User: The target is a DUF1858 domain-containing protein from Facklamia: MNNQVNISQPVSQAVEGRPDLLNLLVEIGFTPLANPKMLATVGRLTSIKKGAKLINVPIDSIIQKLQWNGYEVIDTEEE

The starting binder is a nanobody: QVQLQESGGGLVQPGGSLTLSCAASGYITNNALLGWFRQAPGKENEGVAAITRGDTSPTYADSVKGRFTISRDNAKDTVYLRMNSLKPEDTAIYYCASIIYNRAANTFEIYWGQGTQVTVSS

In silico complex, binder last:
């Protein structure tokens, strides 16, 4: 089972077929993405990493919460 | 309040190039997303490209990756979309958009420009 979350991938792609991940992100602070229209628009143009800046939440906090919930966090845009 | 003014649309042949500009004024934070959406006839609004003021790593829709380039001139608060290798399916009204997180309302606010028509036709 693939438990990886790429924080630089568009959010809409990262949560596709993974409603538990979407719910977790909403609980963390991505509350507007519970609206399917927002997920289909904003979620296609931003990633978890960029979205964290948008909502002013430290990315390290989000990574920690993802890891506590059993996800392996990767970042294909590391620099 | 954010105001957005697009320019640069027009008619172009397939394979041609066009550059759109979006001048932003009013309240803009470093965390705001500025970008482009487009709407083709009979289709839903599609995100095209986005960039933040404080980030140099733009996001692109797969359909335009490699052909379109978004850039930002922070001194002018202007976002550009350089479109190369244009195809008939790129025909749409292109809207500049600003996406701001409203912490009090716990939602994204999207501010739209008036739109500029891009037509790719032989």
């Amino acid at each position: 089972m693939n438990n990886q979350v790429n924080i630089s991938q568009p959010v809409s792609q990262a949560v596709e077929g993974r409603p538990d991940l979407l719910n977790l992100l909403v609980e963390i602070g991505f509350t507007p993405l519970a609206n399917p229209k927002m997920l289909a628009t904003v979620g296609r143009l931003t990633s978890i990493k960029k979205g964290a800046k948008l909502i002013n939440v430290p990315i390290d906090s989000i990574i920690q919460k993802l890891q506590w919930n059993g996800y392996e966090v990767i970042d294909t845009e590391e620099e | 309040q954010v105001q957005l003014q697009e320019s640069g649309g027009g008619l172009v042949q397939p394979g041609g190039s066009l550059t759109l500009s979006c001048a932003a004024s009013g309240y803009i934070t470093n965390n705001a997303l500025l970008g482009w959406f487009r709407q083709a006839p009979g289709k839903e609004n599609e995100g095209v490209a986005a960039i933040t003021r404080g980030d140099t790593s733009p996001t692109y829709a797969d359909s335009v990756k490699g052909r379109f380039t978004i850039s930002r001139d922070n001194a002018k608060d202007t976002v550009y979309l350089r479109m190369n290798s244009l195809k008939p399916e790129d025909t749409a009204i292109y809207y500049c958009a600003s996406i701001i997180y409203n912490r009090a309302a716990n939602t994204f606010e999207i501010y739209w420009g008036q739109g500029t028509q891009v037509t790719v036709s032989s």

Where do they meet?

Model: At a mostly helical site. Binder F108, in CDR3, sits against target P32, L33, M38, V42, L54 and I55, while CDR2 lies by target L45 and K50. Numbering is sequential along each chain, with no antibody scheme. The structures and binding effects, however plausible, are all computed rather than measured.

User: Each round is compared with the incumbent, the best design so far. Is the T107D variant going to bind worse?

Model: No, about equally, by prediction. In CDR3, T107 grazes target P32, and aspartate grazes both P32 and M38. The position seems too peripheral for the charge to matter. The starting design remains the incumbent.

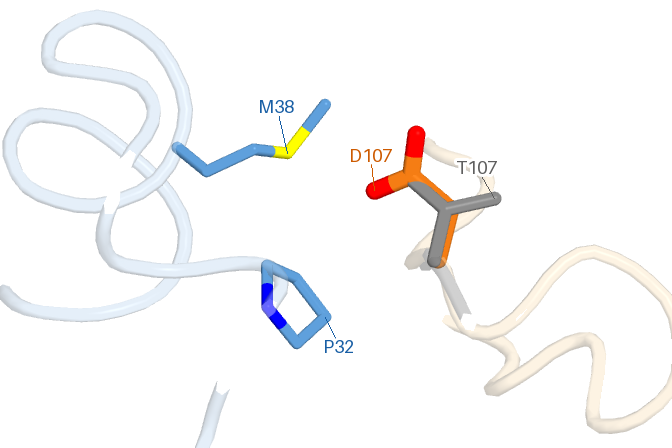
T107D beside target P32 and M38, with the old side chain gray, the new one orange and target residues blue. The close-ups each come from a single predicted structure, whose polar contacts are dashed; the description keeps to bonds found in a majority of the models.

User: Choose one label for D55E: beneficial, detrimental or neutral.

Model: Neutral, as modelled. D55 in CDR2 forms a salt bridge with target K50, whereas the longer glutamate only brushes target K53. That suggests the bridge is worth little. D55 stays.

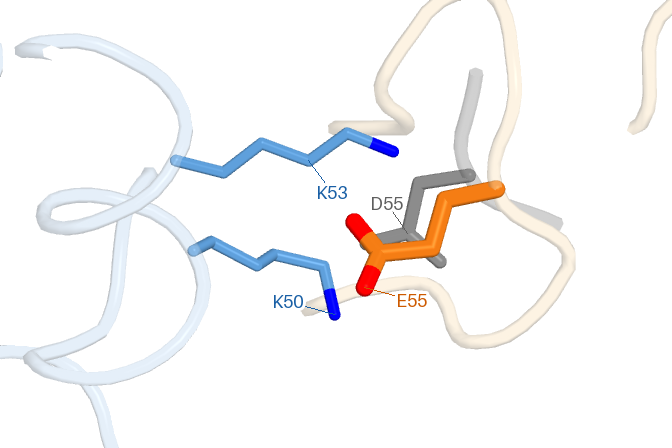
D55E with target K50 and K53.

User: True or false: with A32L, the binder no longer binds as well as the incumbent.

Model: False; it is predicted to bind just as well. A32 in CDR1 lightly touches target L54, and leucine finds no lasting contact, so its extra hydrophobic surface apparently goes unused. It is not kept.

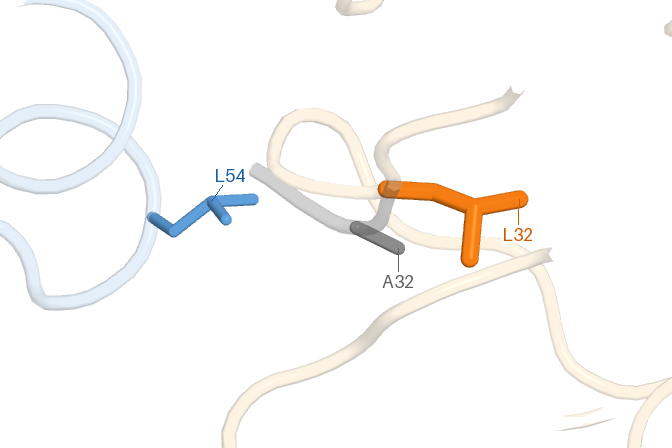
A32L with target L54.

User: Is the effect of R103A on affinity enhancing, neutral or detrimental?

Model: The computed effect is neutral. R103 in CDR3 just reaches target N56, and alanine has no steady partner, so there seems to be little to lose. The incumbent stands.

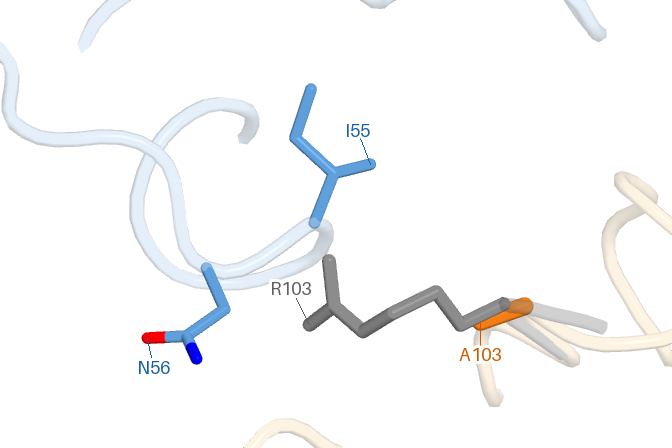
R103A with target I55 and N56.

User: Will binder substitution L33H weaken binding?

Model: No, predicted binding is about equal. This CDR1 leucine skims target T46 and L54. Histidine hydrogen-bonds to T46 and rests against T46, K50 and L54, but the cost of taking a polar ring out of water may cancel those gains. Leucine stays.

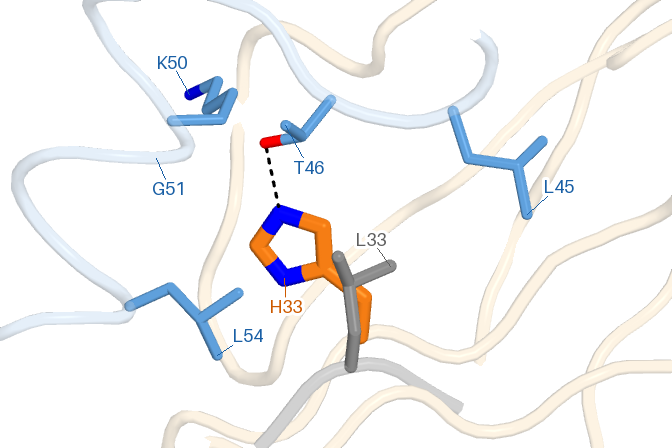
L33H with target L45, T46, K50, G51 and L54.

User: Which label fits T52L: beneficial, detrimental or neutral?

Model: Beneficial, in the prediction. T52 in CDR2 has no stable contact, while leucine lies against target K50 and K53. Lysines have long hydrocarbon stems beneath their charges, which probably suit a nonpolar neighbour. Binder L33 also gains contact with target L45, but does so in several neutral rounds too. T52L joins the incumbent.

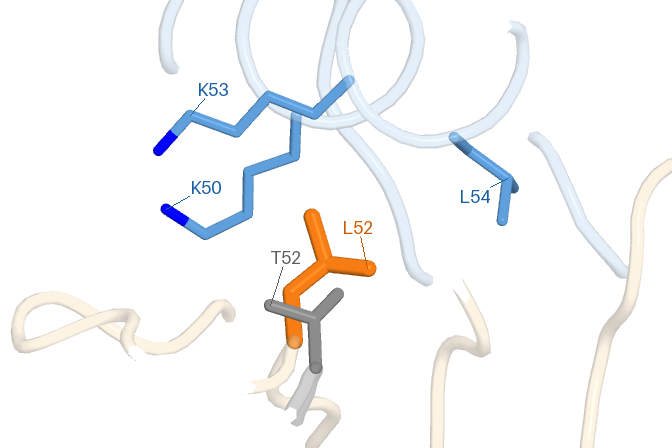
T52L with target K50, K53 and L54.

User: True or false: I99F binds less well than this incumbent.

Model: False; modelled binding is much the same. I99 in CDR3 contacts target V42, and phenylalanine adds M38 as the binder shifts position. Binder F37 and L52 gain contact with target V42 and L54, respectively. However, binder L33 loses target L45, and binder E44 and N45 lose their polar links to target R44. The trade appears even, and I99 stays.

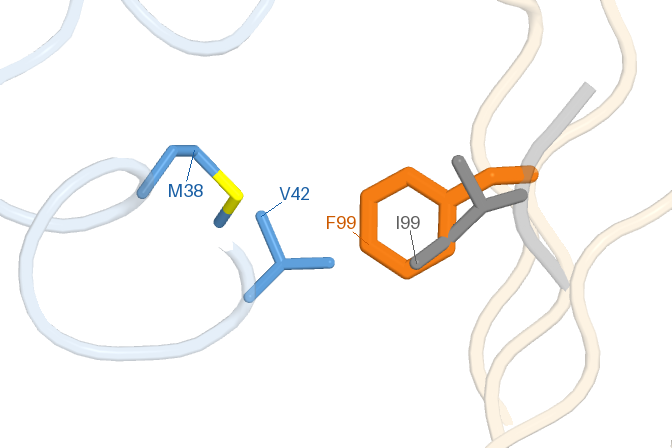
I99F with target M38 and V42, the old binder laid onto the new pose.

User: Classify P58G and N106D together: enhancing, neutral or detrimental?

Model: Enhancing, by prediction. In CDR2, P58 brushes target K50 and E77, and glycine only K50. In CDR3, residue 106 rests on target T31 before and after. Binder L33 gains contact with target T46. Glycine might let its loop settle differently, but neither substitution can be credited alone. Both are carried forward.

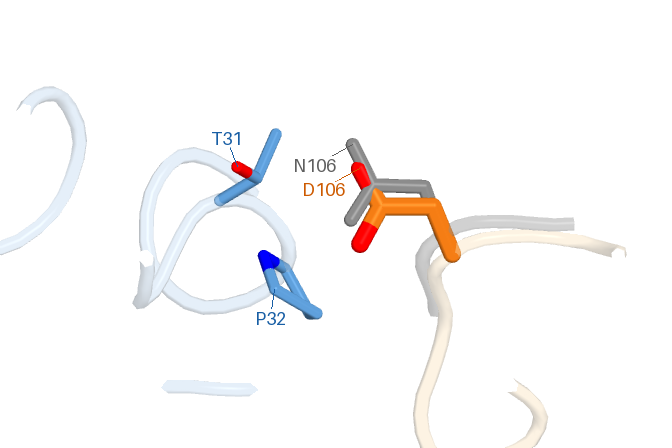
N106D with target T31 and P32.

User: Is S57G going to bind worse?

Model: No, it is expected to bind about equally. This CDR2 residue hydrogen-bonds to target K50 through the backbone, and glycine preserves that bond, plausibly because it needs no side chain. The incumbent keeps S57.

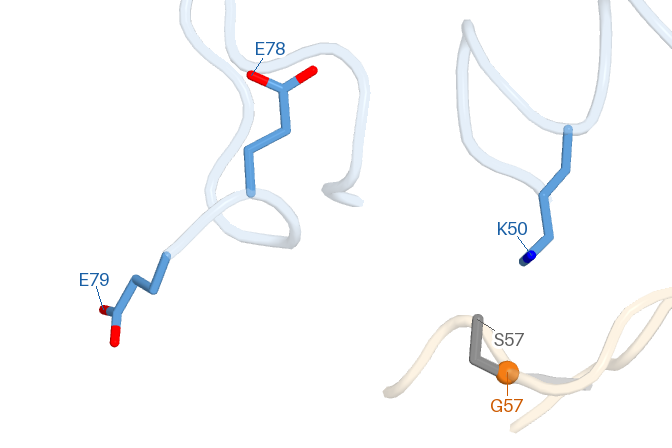
S57G with target K50, E78 and E79.

User: Pick a label for T29D: beneficial, detrimental or neutral.

Model: Beneficial, as computed. Neither residue at this CDR1 position holds a contact with the target, so contacts do not explain the gain. Longer-range attraction to the site's lysines is only a possibility. D29 enters the incumbent.

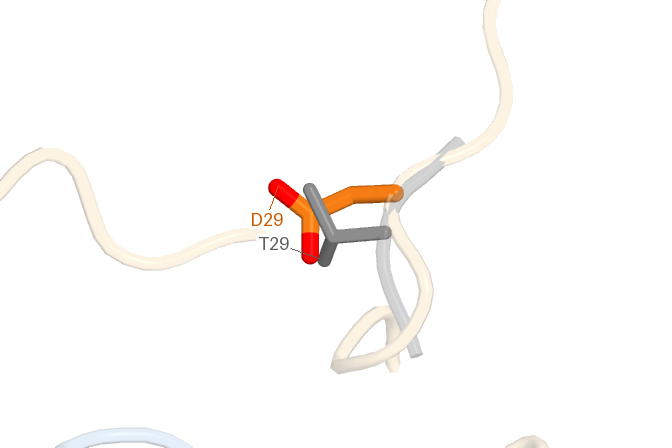
T29D, with no target residue close enough to be drawn.

User: True or false: with D106G, binding falls short of the incumbent's.

Model: False; predicted binding holds level. Aspartate leans on target T31, whereas glycine makes a backbone hydrogen bond to it. Binder L33 loses contact with target L45 and T46, and binder F37 with target T41, without evident net cost. The charge at 106 looks dispensable, though D106 stays.

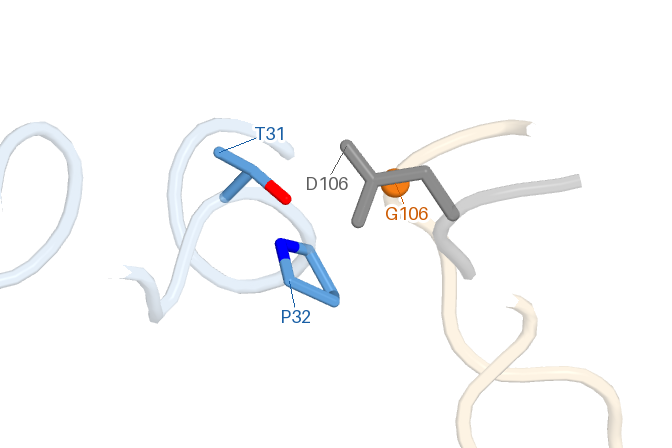
D106G with target T31 and P32.

User: How would you classify D55S: enhancing, neutral or detrimental?

Model: Enhancing, as modelled. In the incumbent, D55 forms salt bridges with target K50 and K53. Serine has no steady contact, but binder T59 now lies against K50 and hydrogen-bonds to it. Exposed salt bridges often yield little, consistent with D55E, and serine may free K50 for a more favorable arrangement. S55 is adopted.

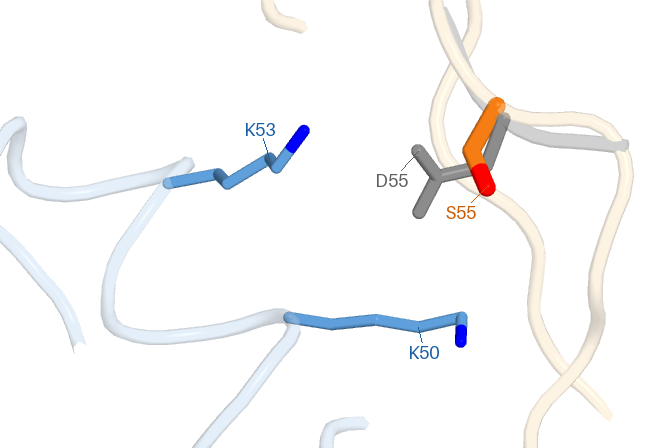
D55S with target K50 and K53.

User: Is the F108L variant going to bind worse?

Model: Yes, far worse, by prediction. Leucine still meets target P32, M38, V42 and L54, but loses the ring's contacts with target L33 and I55. It probably underfills this hydrophobic pocket, and a new hydrogen bond from binder D106 to target T31 does not compensate. F108 stays.

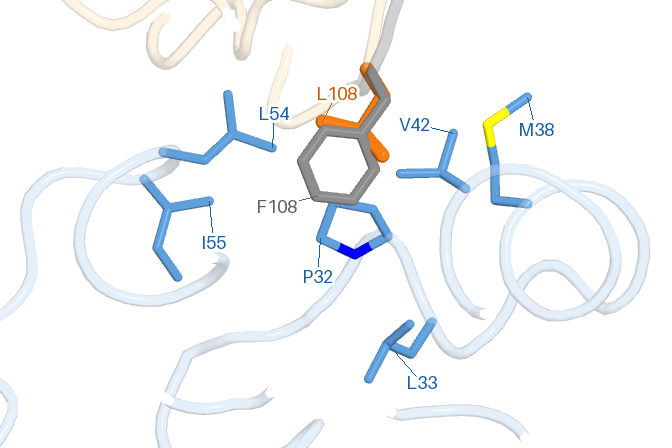
F108L with target P32, L33, M38, V42, L54 and I55.

User: Is D106Y beneficial, detrimental or neutral?

Model: Detrimental, in the prediction. Tyrosine keeps the contact with target T31 and adds a backbone hydrogen bond, while binder T59 gains target L45. Binder L33 loses target L45 and T46, and binder N45 loses its backbone bond to target R44. Glycine sheds the same L33 contacts harmlessly, so tyrosine's bulk may be unsettling the wider fit. D106 remains.

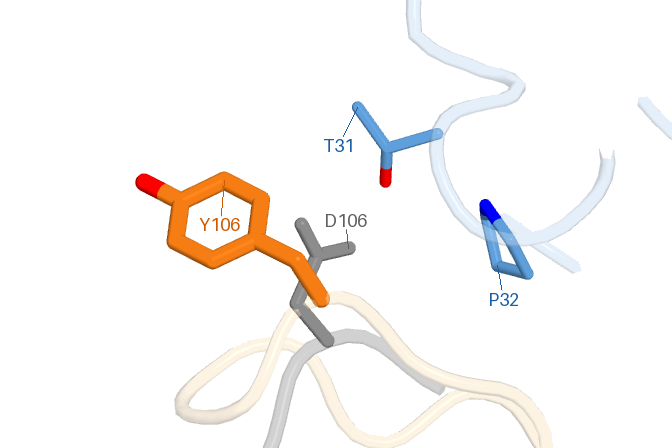
D106Y with target T31 and P32.

User: True or false: with Y101W and F108L together, the binder no longer matches the incumbent.

Model: True; it is predicted to bind far less well. In CDR3, tryptophan keeps Y101's contacts with target P32 and I55, but L108 loses target L33, M38 and I55. Contacts elsewhere change as with D106Y. F108L alone causes a large drop, so it is the likely cause; Y101W offers no rescue, and its own effect is unknown. Neither is kept.

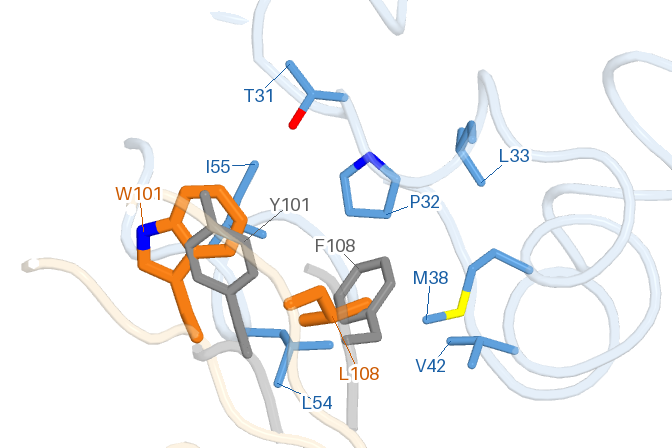
F108L and Y101W with target T31, P32, L33, M38, V42, L54 and I55.

User: Classify S57N: enhancing, neutral or detrimental?

Model: Neutral, as computed. Asparagine retains the backbone bond to target K50 but drops serine's hydrogen bond to target E77. As with glycine, the side chain seems to matter little. S57 stays.

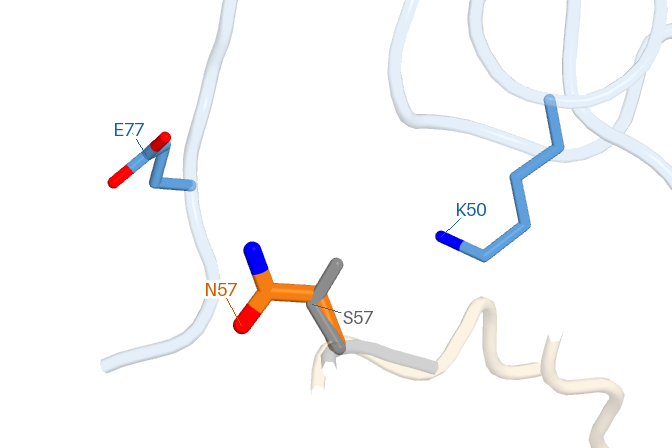
S57N with target K50 and E77.

User: Which design is best overall?

Model: The one carrying T29D, T52L, D55S, P58G and N106D. It is predicted to bind far better than the start, with a confidently modelled interface: QVQLQESGGGLVQPGGSLTLSCAASGYIDNNALLGWFRQAPGKENEGVAAILRGSTSGTYADSVKGRFTISRDNAKDTVYLRMNSLKPEDTAIYYCASIIYNRAADTFEIYWGQGTQVTVSS

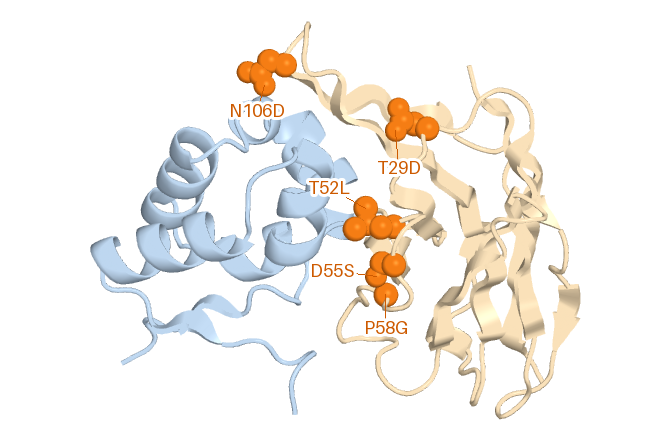
The whole final complex, target pale blue and binder pale orange, with side chains that differ from the start as orange spheres.

User: What does this target want from a binder?

Model: The predictions favor a hydrophobic core built around phenylalanine at binder position 108. Nearby, binder Y101 covers target P32 and I55, binder I99 and I110 meet target V42, and binder L33, F37 and A50 meet target L45.

Beside target K50 and K53, they favor leucine at 52 against the lysine stems and a small, neutral serine at 55, with binder T59 and the backbone at 57 supplying hydrogen bonds to K50. They also favor aspartate at 29 and the G58 and D106 pair, for less certain reasons.

They argue against shrinking F108 to leucine or placing a bulky tyrosine at 106. Extra contacts alone, as with L33H or I99F, bring no predicted gain, and a salt bridge at 55 need not be preserved.